# Nanobody variants against a bacterial monooxygenase

The target is an antibiotic biosynthesis monooxygenase from Rhodobacterales.

Target sequence: MQLLIQNTTNDPEAWKNVFETDREAQAAAGLSLLQMWHAEGDPNAIWLLFEVSDRDRAQAWVDSPQSALHATRAGIIDSAVHFLQIA

Starting nanobody: EVQLVESGGGLVQPGGSLRLSCAASGRIFRIGHMAWYRQAPGKGRELVAGIDSGGSTWYADSVKGRFTISRDNAKNTLYLQMNSLRPEDTAVYYCVAATKDPDPFNPGSSRYRYYWGQGTLVTVSS

The two are predicted to dock like this:
Amino acid sequence: MQLLIQNTTNDPEAWKNVFETDREAQAAAGLSLLQMWHAEGDPNAIWLLFEVSDRDRAQAWVDSPQSALHATRAGIIDSAVHFLQIA
Amino acid sequence: EVQLVESGGGLVQPGGSLRLSCAASGRIFRIGHMAWYRQAPGKGRELVAGIDSGGSTWYADSVKGRFTISRDNAKNTLYLQMNSLRPEDTAVYYCVAATKDPDPFNPGSSRYRYYWGQGTLVTVSS
């Protein structure tokens, strides 16, 4: 199970700093970062791919108030979230 | 396209009470979580209390037992009842709503958007 997230931020430097502070919470939710990109020519559009070891914990992490706080500190205005299976 | 307007802030004596309101308008059917944040002068924003669409609540330790969050879904209004106020509760209080839009064709996909009010000032002083 994998989790693909596309974040739109208005402050990519703040996003970078906040993302590093969130690593422990990611691990506790069973998330392992596999890849990070930004869109071609657009550093405000950031893509993340995680391996998911616990589907329910990953959902709880995405929906948590702490994740909402980190999102606002990171300048995130929009987040698209996709739980995916290997085809 | 959710608009949030806070009200109810003001000056109050230590030990006093205030009730904050946050009126939501726009695409309110998609609001899942709502929360109150505060920002004291020279400090970062901190989460005070949150409530989900099912009424489950949580509170920061610093306000637990003194503050009560509630929402009236019929009026699309979030409340924060603040009792036993202390000088350290002095801050601008912000209402936040997070919308969740599930994809009807992909049940594992959702889109989250974050909306903030402009804030209401609470001052607790003798």
């Amino acid at each position: 199970m994998q989790l693909l997230i596309q974040n739109t931020t208005n402050d990519p430097e703040a996003w970078k700093n906040v993302f590093e502070t969130d690593r422990e919470a990611q691990a506790a939710a069973g998330l392992s970062l596999l890849q990070m990109w930004h869109a071609e020519g657009d550093p405000n559009a950031i893509w993340l791919l995680f391996e998911v070891s616990d589907r329910d914990r990953a959902q709880a992490w995405v929906d948590s108030p702490q994740s909402a706080l980190h999102a606002t500190r990171a300048g995130i205005i929009d987040s698209a979230v996709h739980f995916l299976q290997i085809a | 396209e959710v608009q949030l307007v806070e009200s109810g802030g003001g000056l109050v004596q230590p030990g006093g009470s205030l009730r904050l309101s946050c009126a939501a308008s726009g695409r309110i059917f998609r609001i899942g979580h709502m929360a109150w944040y505060r920002q004291a002068p020279g400090k970062g924003r901190e989460l005070v209390a949150g409530i989900d669409s099912g009424g489950s609540t949580w509170y920061a330790d610093s306000v637990k037992g003194r503050f009560t969050i509630s929402r009236d879904n019929a009026k699309n209004t979030l409340y924060l009842q603040m009792n036993s106020l202390r000088p350290e509760d002095t801050a601008v209080y912000y209402c936040v709503a997070a919308t969740k839009d599930p994809d009807p064709f992909n049940p594992g996909s959702s889109r989250y958007r974050y909306y903030w009010g402009q804030g209401t000032l609470v001052t607790v002083s003798s």

The site spans a helical region, target Arg55 to Arg73, and continues through target Ile76 into a strand, Ile77 to Phe83. The nanobody's third binding loop, CDR3, pairs with that strand.

All structures and binding outcomes here are computed predictions, not measurements. Numbering is sequential along each chain, and residues belong to the binder unless marked as the target's. Each step is compared with the reference, the best design so far.

## Step 1

In CDR3, Ser109 hydrogen-bonds to target His82, while Tyr112 packs against target Val62 and Val81 and hydrogen-bonds to target Asp63. Is Ser109Gly with Tyr112Val a favourable change?

Result: No, it is predicted to be unfavourable. Both side chains lose these contacts, although position 112 keeps its backbone bond to target Ser79. Either edit could be responsible.

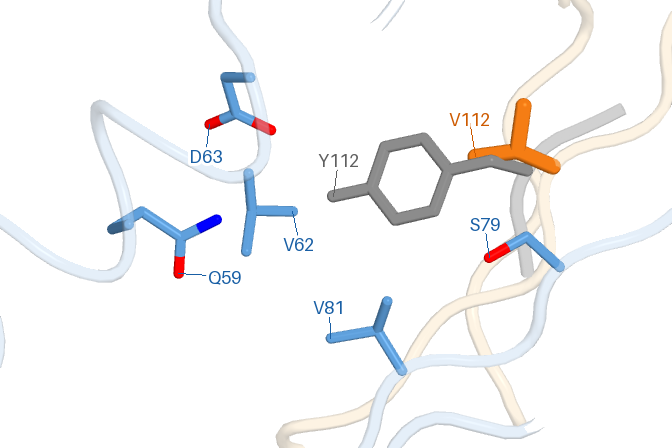
Tyr112Val (old side chain gray, new orange) with target Val62, Asp63 and Val81 (blue). Only one of the repeated predictions is pictured each time, with dashes for its possible hydrogen bonds; the text goes by what most predictions agree on, which may be fewer bonds.

## Step 2

His33, in CDR1, has no steady target contact. Which binds more strongly, the His33Phe variant or the reference?

Result: The variant is predicted to be stronger and becomes the reference. Phe33 rests against target Ala68 and Leu69, and binder Asp52 now meets target Pro65. A nonpolar ring probably suits this hydrophobic patch better than polar histidine.

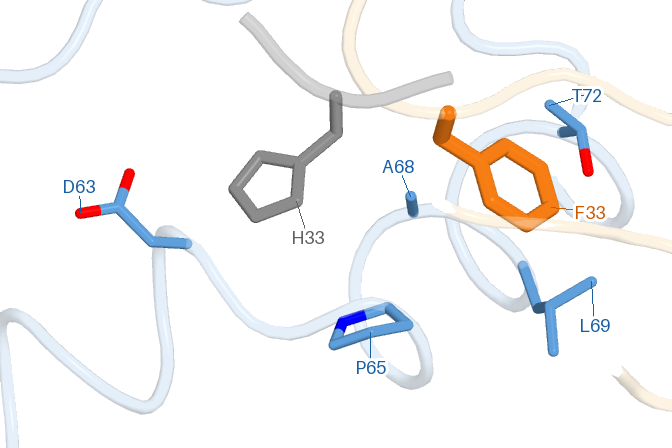
His33Phe with target Pro65, Ala68 and Leu69.

## Step 3

Arg111 and Arg113, in CDR3, both form salt bridges with target Asp78. How is binding affected by Arg111His with Arg113Asn?

Result: Negatively, in the prediction. His111 still touches target Asp78, but Asn113 only grazes it. Losing positive charge beside this carboxylate is a plausible cause.

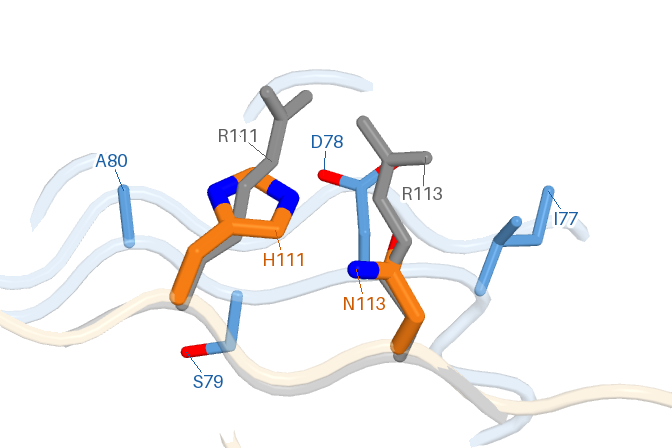
Arg111His and Arg113Asn with target Ile77 and Asp78.

## Step 4

Trp58, in CDR2, covers target Pro65 and Leu69, and Tyr112 meets target Val62, Asp63 and Val81. True or false: Trp58Leu with Tyr112Arg costs some binding?

Result: True, predicted binding is lost. Leu58 no longer reaches target Leu69, and Arg112 forms a salt bridge with target Asp63 but leaves target Val81. The charge pair apparently cannot repay the lost packing.

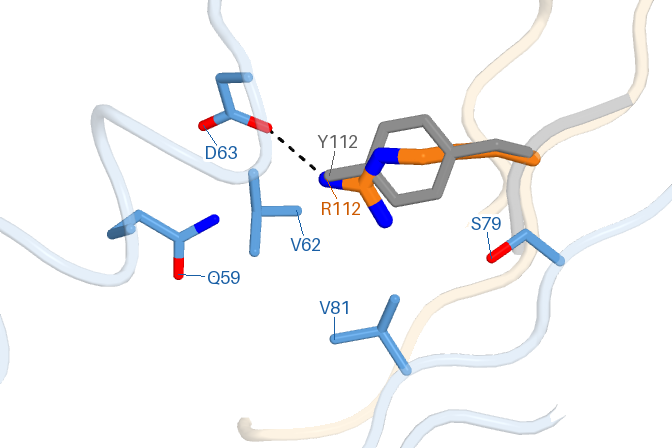
Tyr112Arg with target Val62, Asp63 and Val81.

## Step 5

Ile28, in CDR1, has no lasting target contact, and Tyr112 offers its hydroxyl to target Asp63. Is Ile28Thr with Tyr112Phe an upgrade?

Result: Yes, a predicted upgrade, and both edits join the reference. Thr28 stays off the target, while Phe112 gives up the hydroxyl's bond and keeps target Val62 and Val81. That bond seems dispensable, but the contacts do not explain the gain.

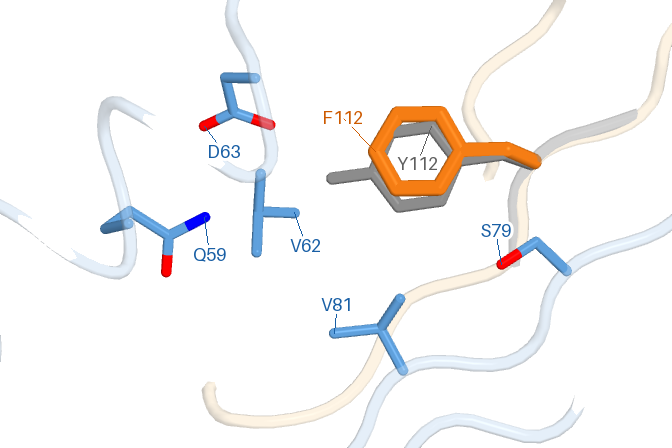
Tyr112Phe with target Val62, Asp63 and Val81.

## Step 6

Phe112 lies against target Val62 and Val81. If we introduce Phe112Ile, should we expect improvement?

Result: No, expect a large decline. Ile112 keeps the backbone bond to target Ser79 but misses both valines, probably because it is too short.

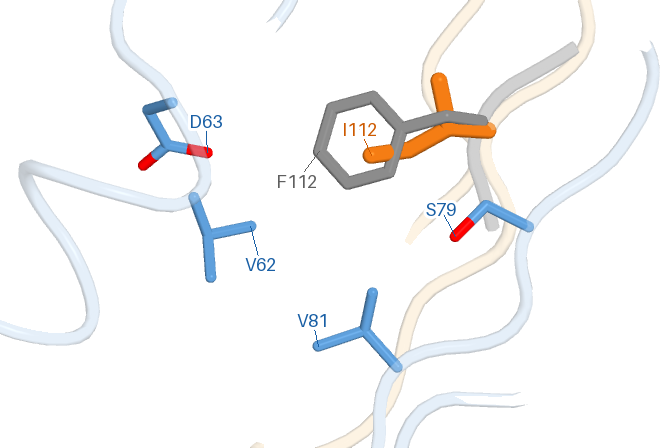
Phe112Ile with target Val62, Ser79 and Val81.

## Step 7

Gly108, in CDR3, pairs backbones with target Phe83, and Phe112 covers the target valines. Is Gly108Asn with Phe112Leu favourable?

Result: No, it is predicted to be strongly unfavourable. Asn108 adds a hydrogen bond to target Arg55, but Leu112 loses both valines. The resemblance to step 6 suggests the missing ring is the cause.

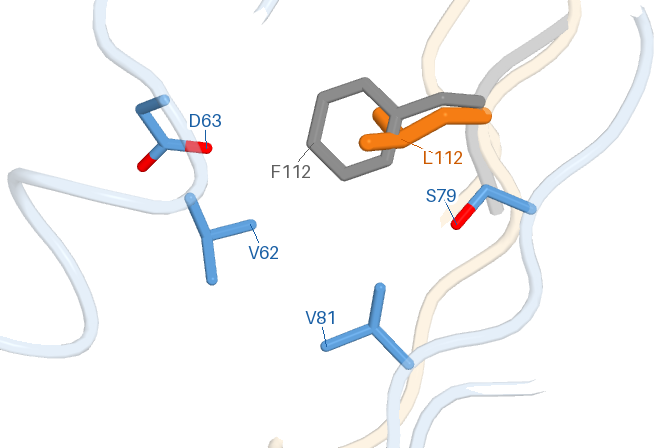
Phe112Leu with target Val62 and Val81.

## Step 8

Ser110, in CDR3, pairs backbones with target Val81, which Phe112 also touches. Which ranks higher, Ser110Glu with Phe112His or the reference?

Result: The reference is predicted to bind more strongly. Glu110 hydrogen-bonds to target Gln59 but sits near the like-charged target Asp63, and His112 loses target Val81. Repulsion and a more polar ring may both contribute.

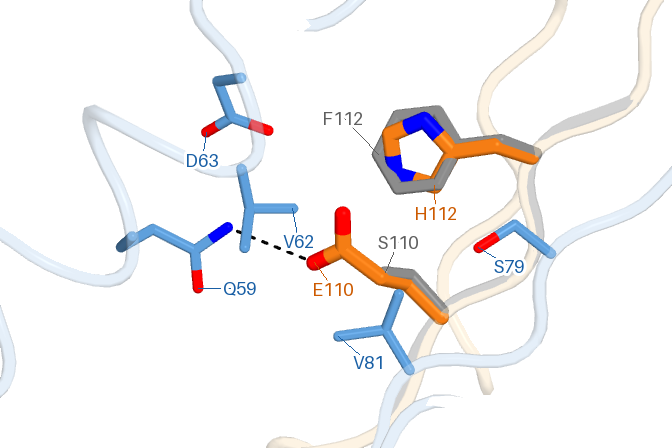
Ser110Glu and Phe112His with target Gln59, Asp63 and Val81.

## Step 9

Ser109 bonds to target His82, and Tyr114, in CDR3, nestles among target Ala68, Ala71, Thr72, Ile76 and Ile77. How does Ser109Pro with Tyr114Asn affect binding?

Result: Very negatively, as modelled. The binder cannot be placed reliably, so its contacts are unknown. Proline may distort the strand pairing, and asparagine offers little hydrophobic surface.

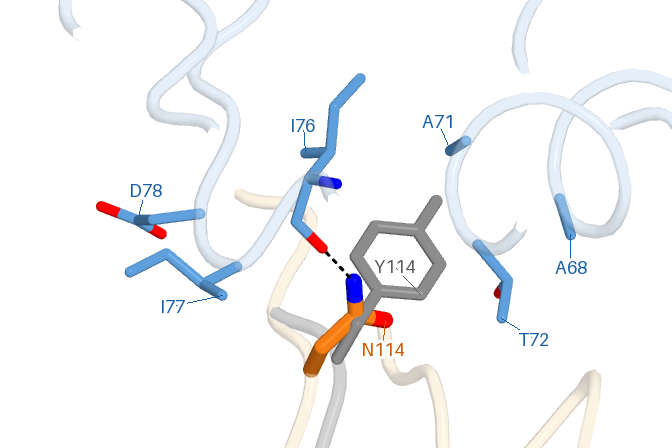
Tyr114Asn with target Ala71, Thr72 and Ile76.

## Step 10

Ser110 bonds to the backbone of target Val81, and Phe112 spans the target valines. True or false: Ser110Gly with Phe112Val costs binding?

Result: True, the predicted loss is large. Val112 reaches neither valine, and the bonds from Gly108 to target Phe83 and Ser109 to target His82 disappear. Glycine's flexibility may compound the lost packing.

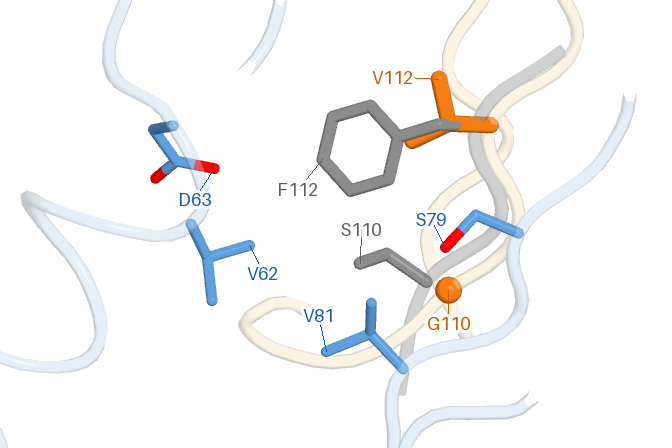
Ser110Gly and Phe112Val with target Val62 and Val81.

## Step 11

Phe112 touches target Val62 and Val81, close to target Asp63. Is Phe112Arg an upgrade?

Result: No, it is a large predicted downgrade. Arg112 gains a salt bridge with target Asp63 and loses target Val81. Nonpolar coverage seems worth more here than a charge pair.

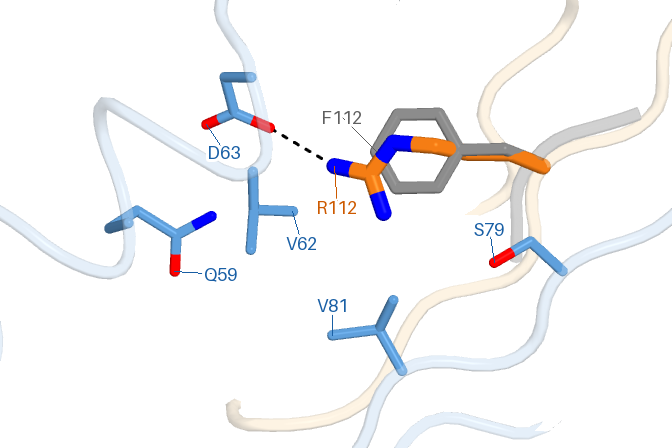
Phe112Arg with target Val62, Asp63 and Val81.

## Step 12

Phe112 presents a rigid ring to the target valines. Should we expect Phe112Met to improve the binder?

Result: No, expect a steep decline. Met112 reaches both valines, though framework Tyr37 loses target Arg73. Reach alone thus seems insufficient, and a flat ring may fit better than a flexible chain.

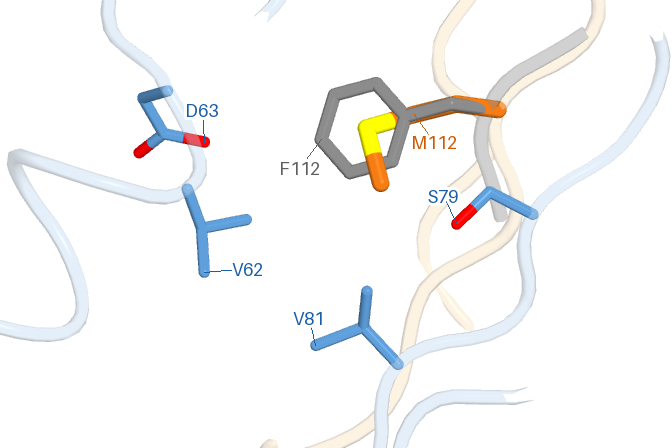
Phe112Met with target Val62, Ser79 and Val81.

## Step 13

Arg111 pairs its charge with target Asp78. Is Arg111Asp a favourable change?

Result: No, it is computed to be strongly unfavourable. Asp111 loses the salt bridge and only brushes target Ser79 and Ala80, while Tyr37 loses target Arg73. Charge may matter, although these more distant shifts could also contribute.

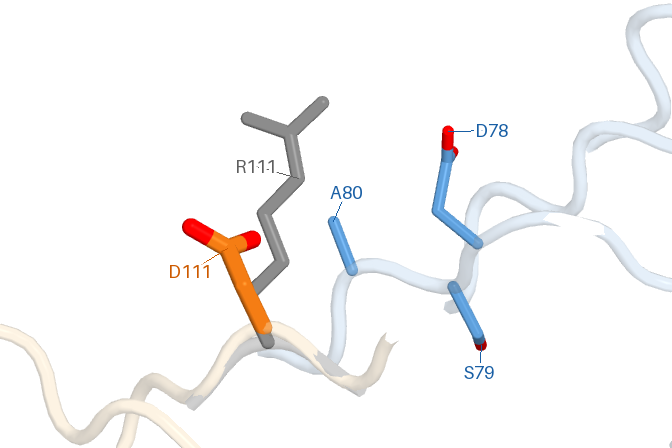
Arg111Asp with target Asp78, Ser79 and Ala80.

## Step 14

Ser109 hydrogen-bonds to target His82. Which binds more strongly, the Ser109Tyr variant or the reference?

Result: Neither; they are predicted to be equivalent, so serine stays. Tyr109 leans against target His82, and this packing may substitute for the hydrogen bond.

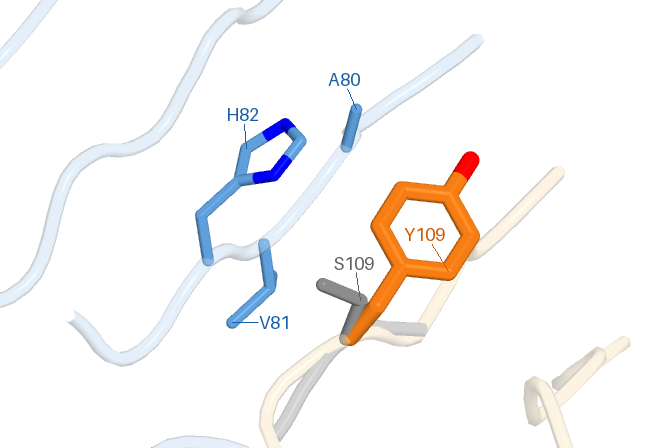
Ser109Tyr with target Val81 and His82.

## Step 15

Tyr114 lies between the helical region and target Ile76 and Ile77. How is binding affected by Tyr114Thr?

Result: Hardly at all in the prediction, and the reference stands. Thr114 keeps the backbone pairing with target Ile77 and bonds to the backbone of target Ile76, perhaps offsetting lost packing. Phe112 shifts from the valines to target Ala68, so its ring may have an alternative seat.

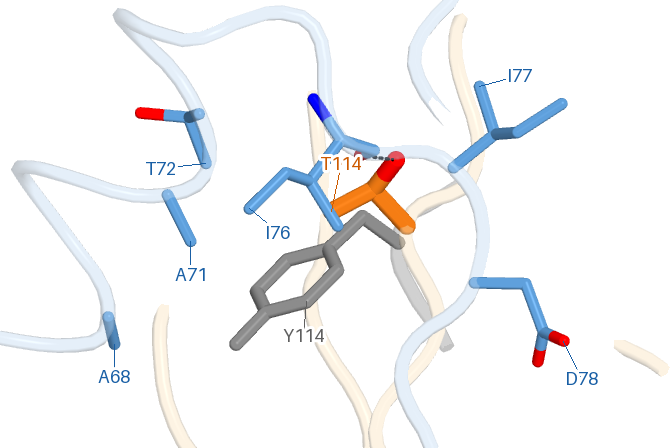
Tyr114Thr with target Ala68, Ile76 and Ile77.

## Step 16

Trp58 covers target Pro65 and Leu69, and Tyr114 fills the patch around target Ala71. True or false: Trp58Asp with Tyr114Phe costs binding?

Result: True, modelled binding drops. Phe114 keeps the tyrosine's contacts, whereas Asp58 only skims target Gln66 and Leu69. Replacing a broad ring with a small charged group at 58 is the likelier cause.

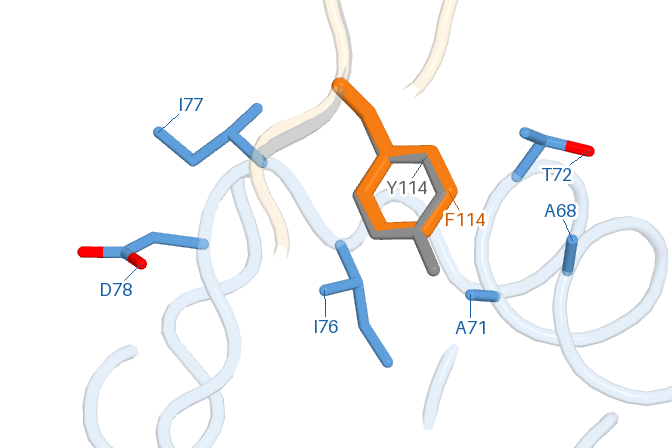
Tyr114Phe with target Ala71, Thr72 and Ile76.

## Step 17

Arg111 bridges to target Asp78, and Tyr114 reaches from target Ala68 to target Ile77. Is Arg111Glu with Tyr114Ile an upgrade?

Result: No, it is a predicted sideways move, and neither edit is kept. Glu111 loses the salt bridge, while Ile114 contacts target Ala71, Thr72 and Ile76. Isoleucine may offset a loss at 111, or glutamate may be better tolerated than aspartate.

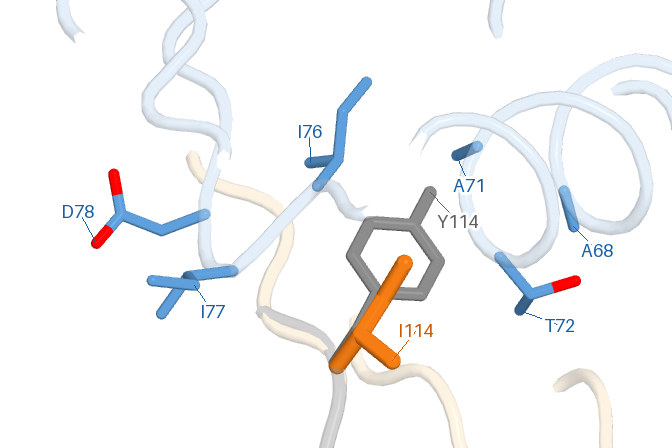
Tyr114Ile with target Ala71, Ile76 and Asp78.

## Step 18

Asp52, in CDR2, only grazes target Pro65 in this reference, and Tyr114 occupies the patch around target Ala71. Should we expect improvement from Asp52Gly with Tyr114Ile?

Result: Yes, improvement is expected, and both edits are kept. Ile114 sits against target Ala71, Thr72 and Ile76, and Gly52 makes little contact. Phe33 gains target Thr72 and Trp58 hydrogen-bonds to target Gln66. Smaller side chains may let the loops settle closer, but neither edit can be credited alone.

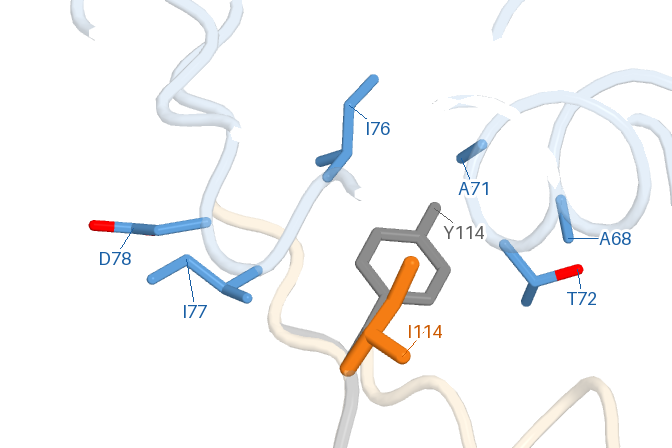
Tyr114Ile with target Ala71, Thr72 and Ile76.

## What the target wants

The best design carries Ile28Thr, His33Phe, Asp52Gly, Tyr112Phe and Tyr114Ile. It has a confidently modelled interface and is predicted to bind far better than the start.

Final sequence: EVQLVESGGGLVQPGGSLRLSCAASGRTFRIGFMAWYRQAPGKGRELVAGIGSGGSTWYADSVKGRFTISRDNAKNTLYLQMNSLRPEDTAVYYCVAATKDPDPFNPGSSRFRIYWGQGTLVTVSS

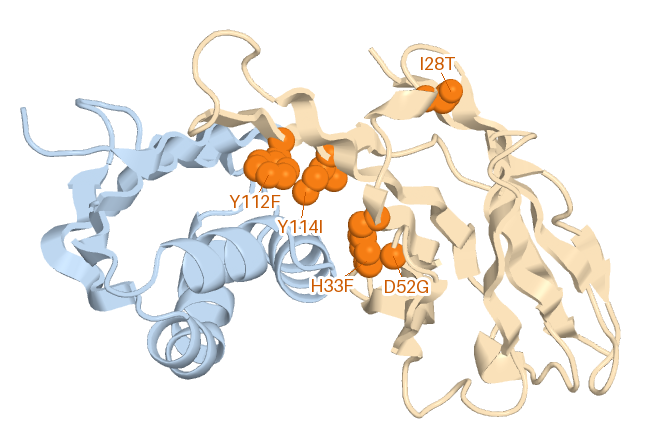
The final complex, with the target pale blue, the binder pale orange and the changed side chains as orange spheres.

The predictions favour a CDR3 whose backbone pairs with the target strand at 108, 110, 112 and 114. Position 112 does best with phenylalanine, and every variant with an aliphatic residue, histidine or arginine there falls behind. Against the target's helical region, the favoured surface is hydrophobic, with Phe33 and Trp58 supported by framework Tyr37 and Leu47.

Positive charge near target Asp78 is generally preferred, as at 111 and 113, and Lys100, never edited, pairs with target Asp63. Position 114 is more forgiving, accepting tyrosine, threonine or isoleucine, and 109 accepts serine or tyrosine. The predictions argue against aspartate at 111 and, from paired edits only, against shrinking Trp58, replacing Ser110 with glycine or glutamate, or combining Pro109 with Asn114.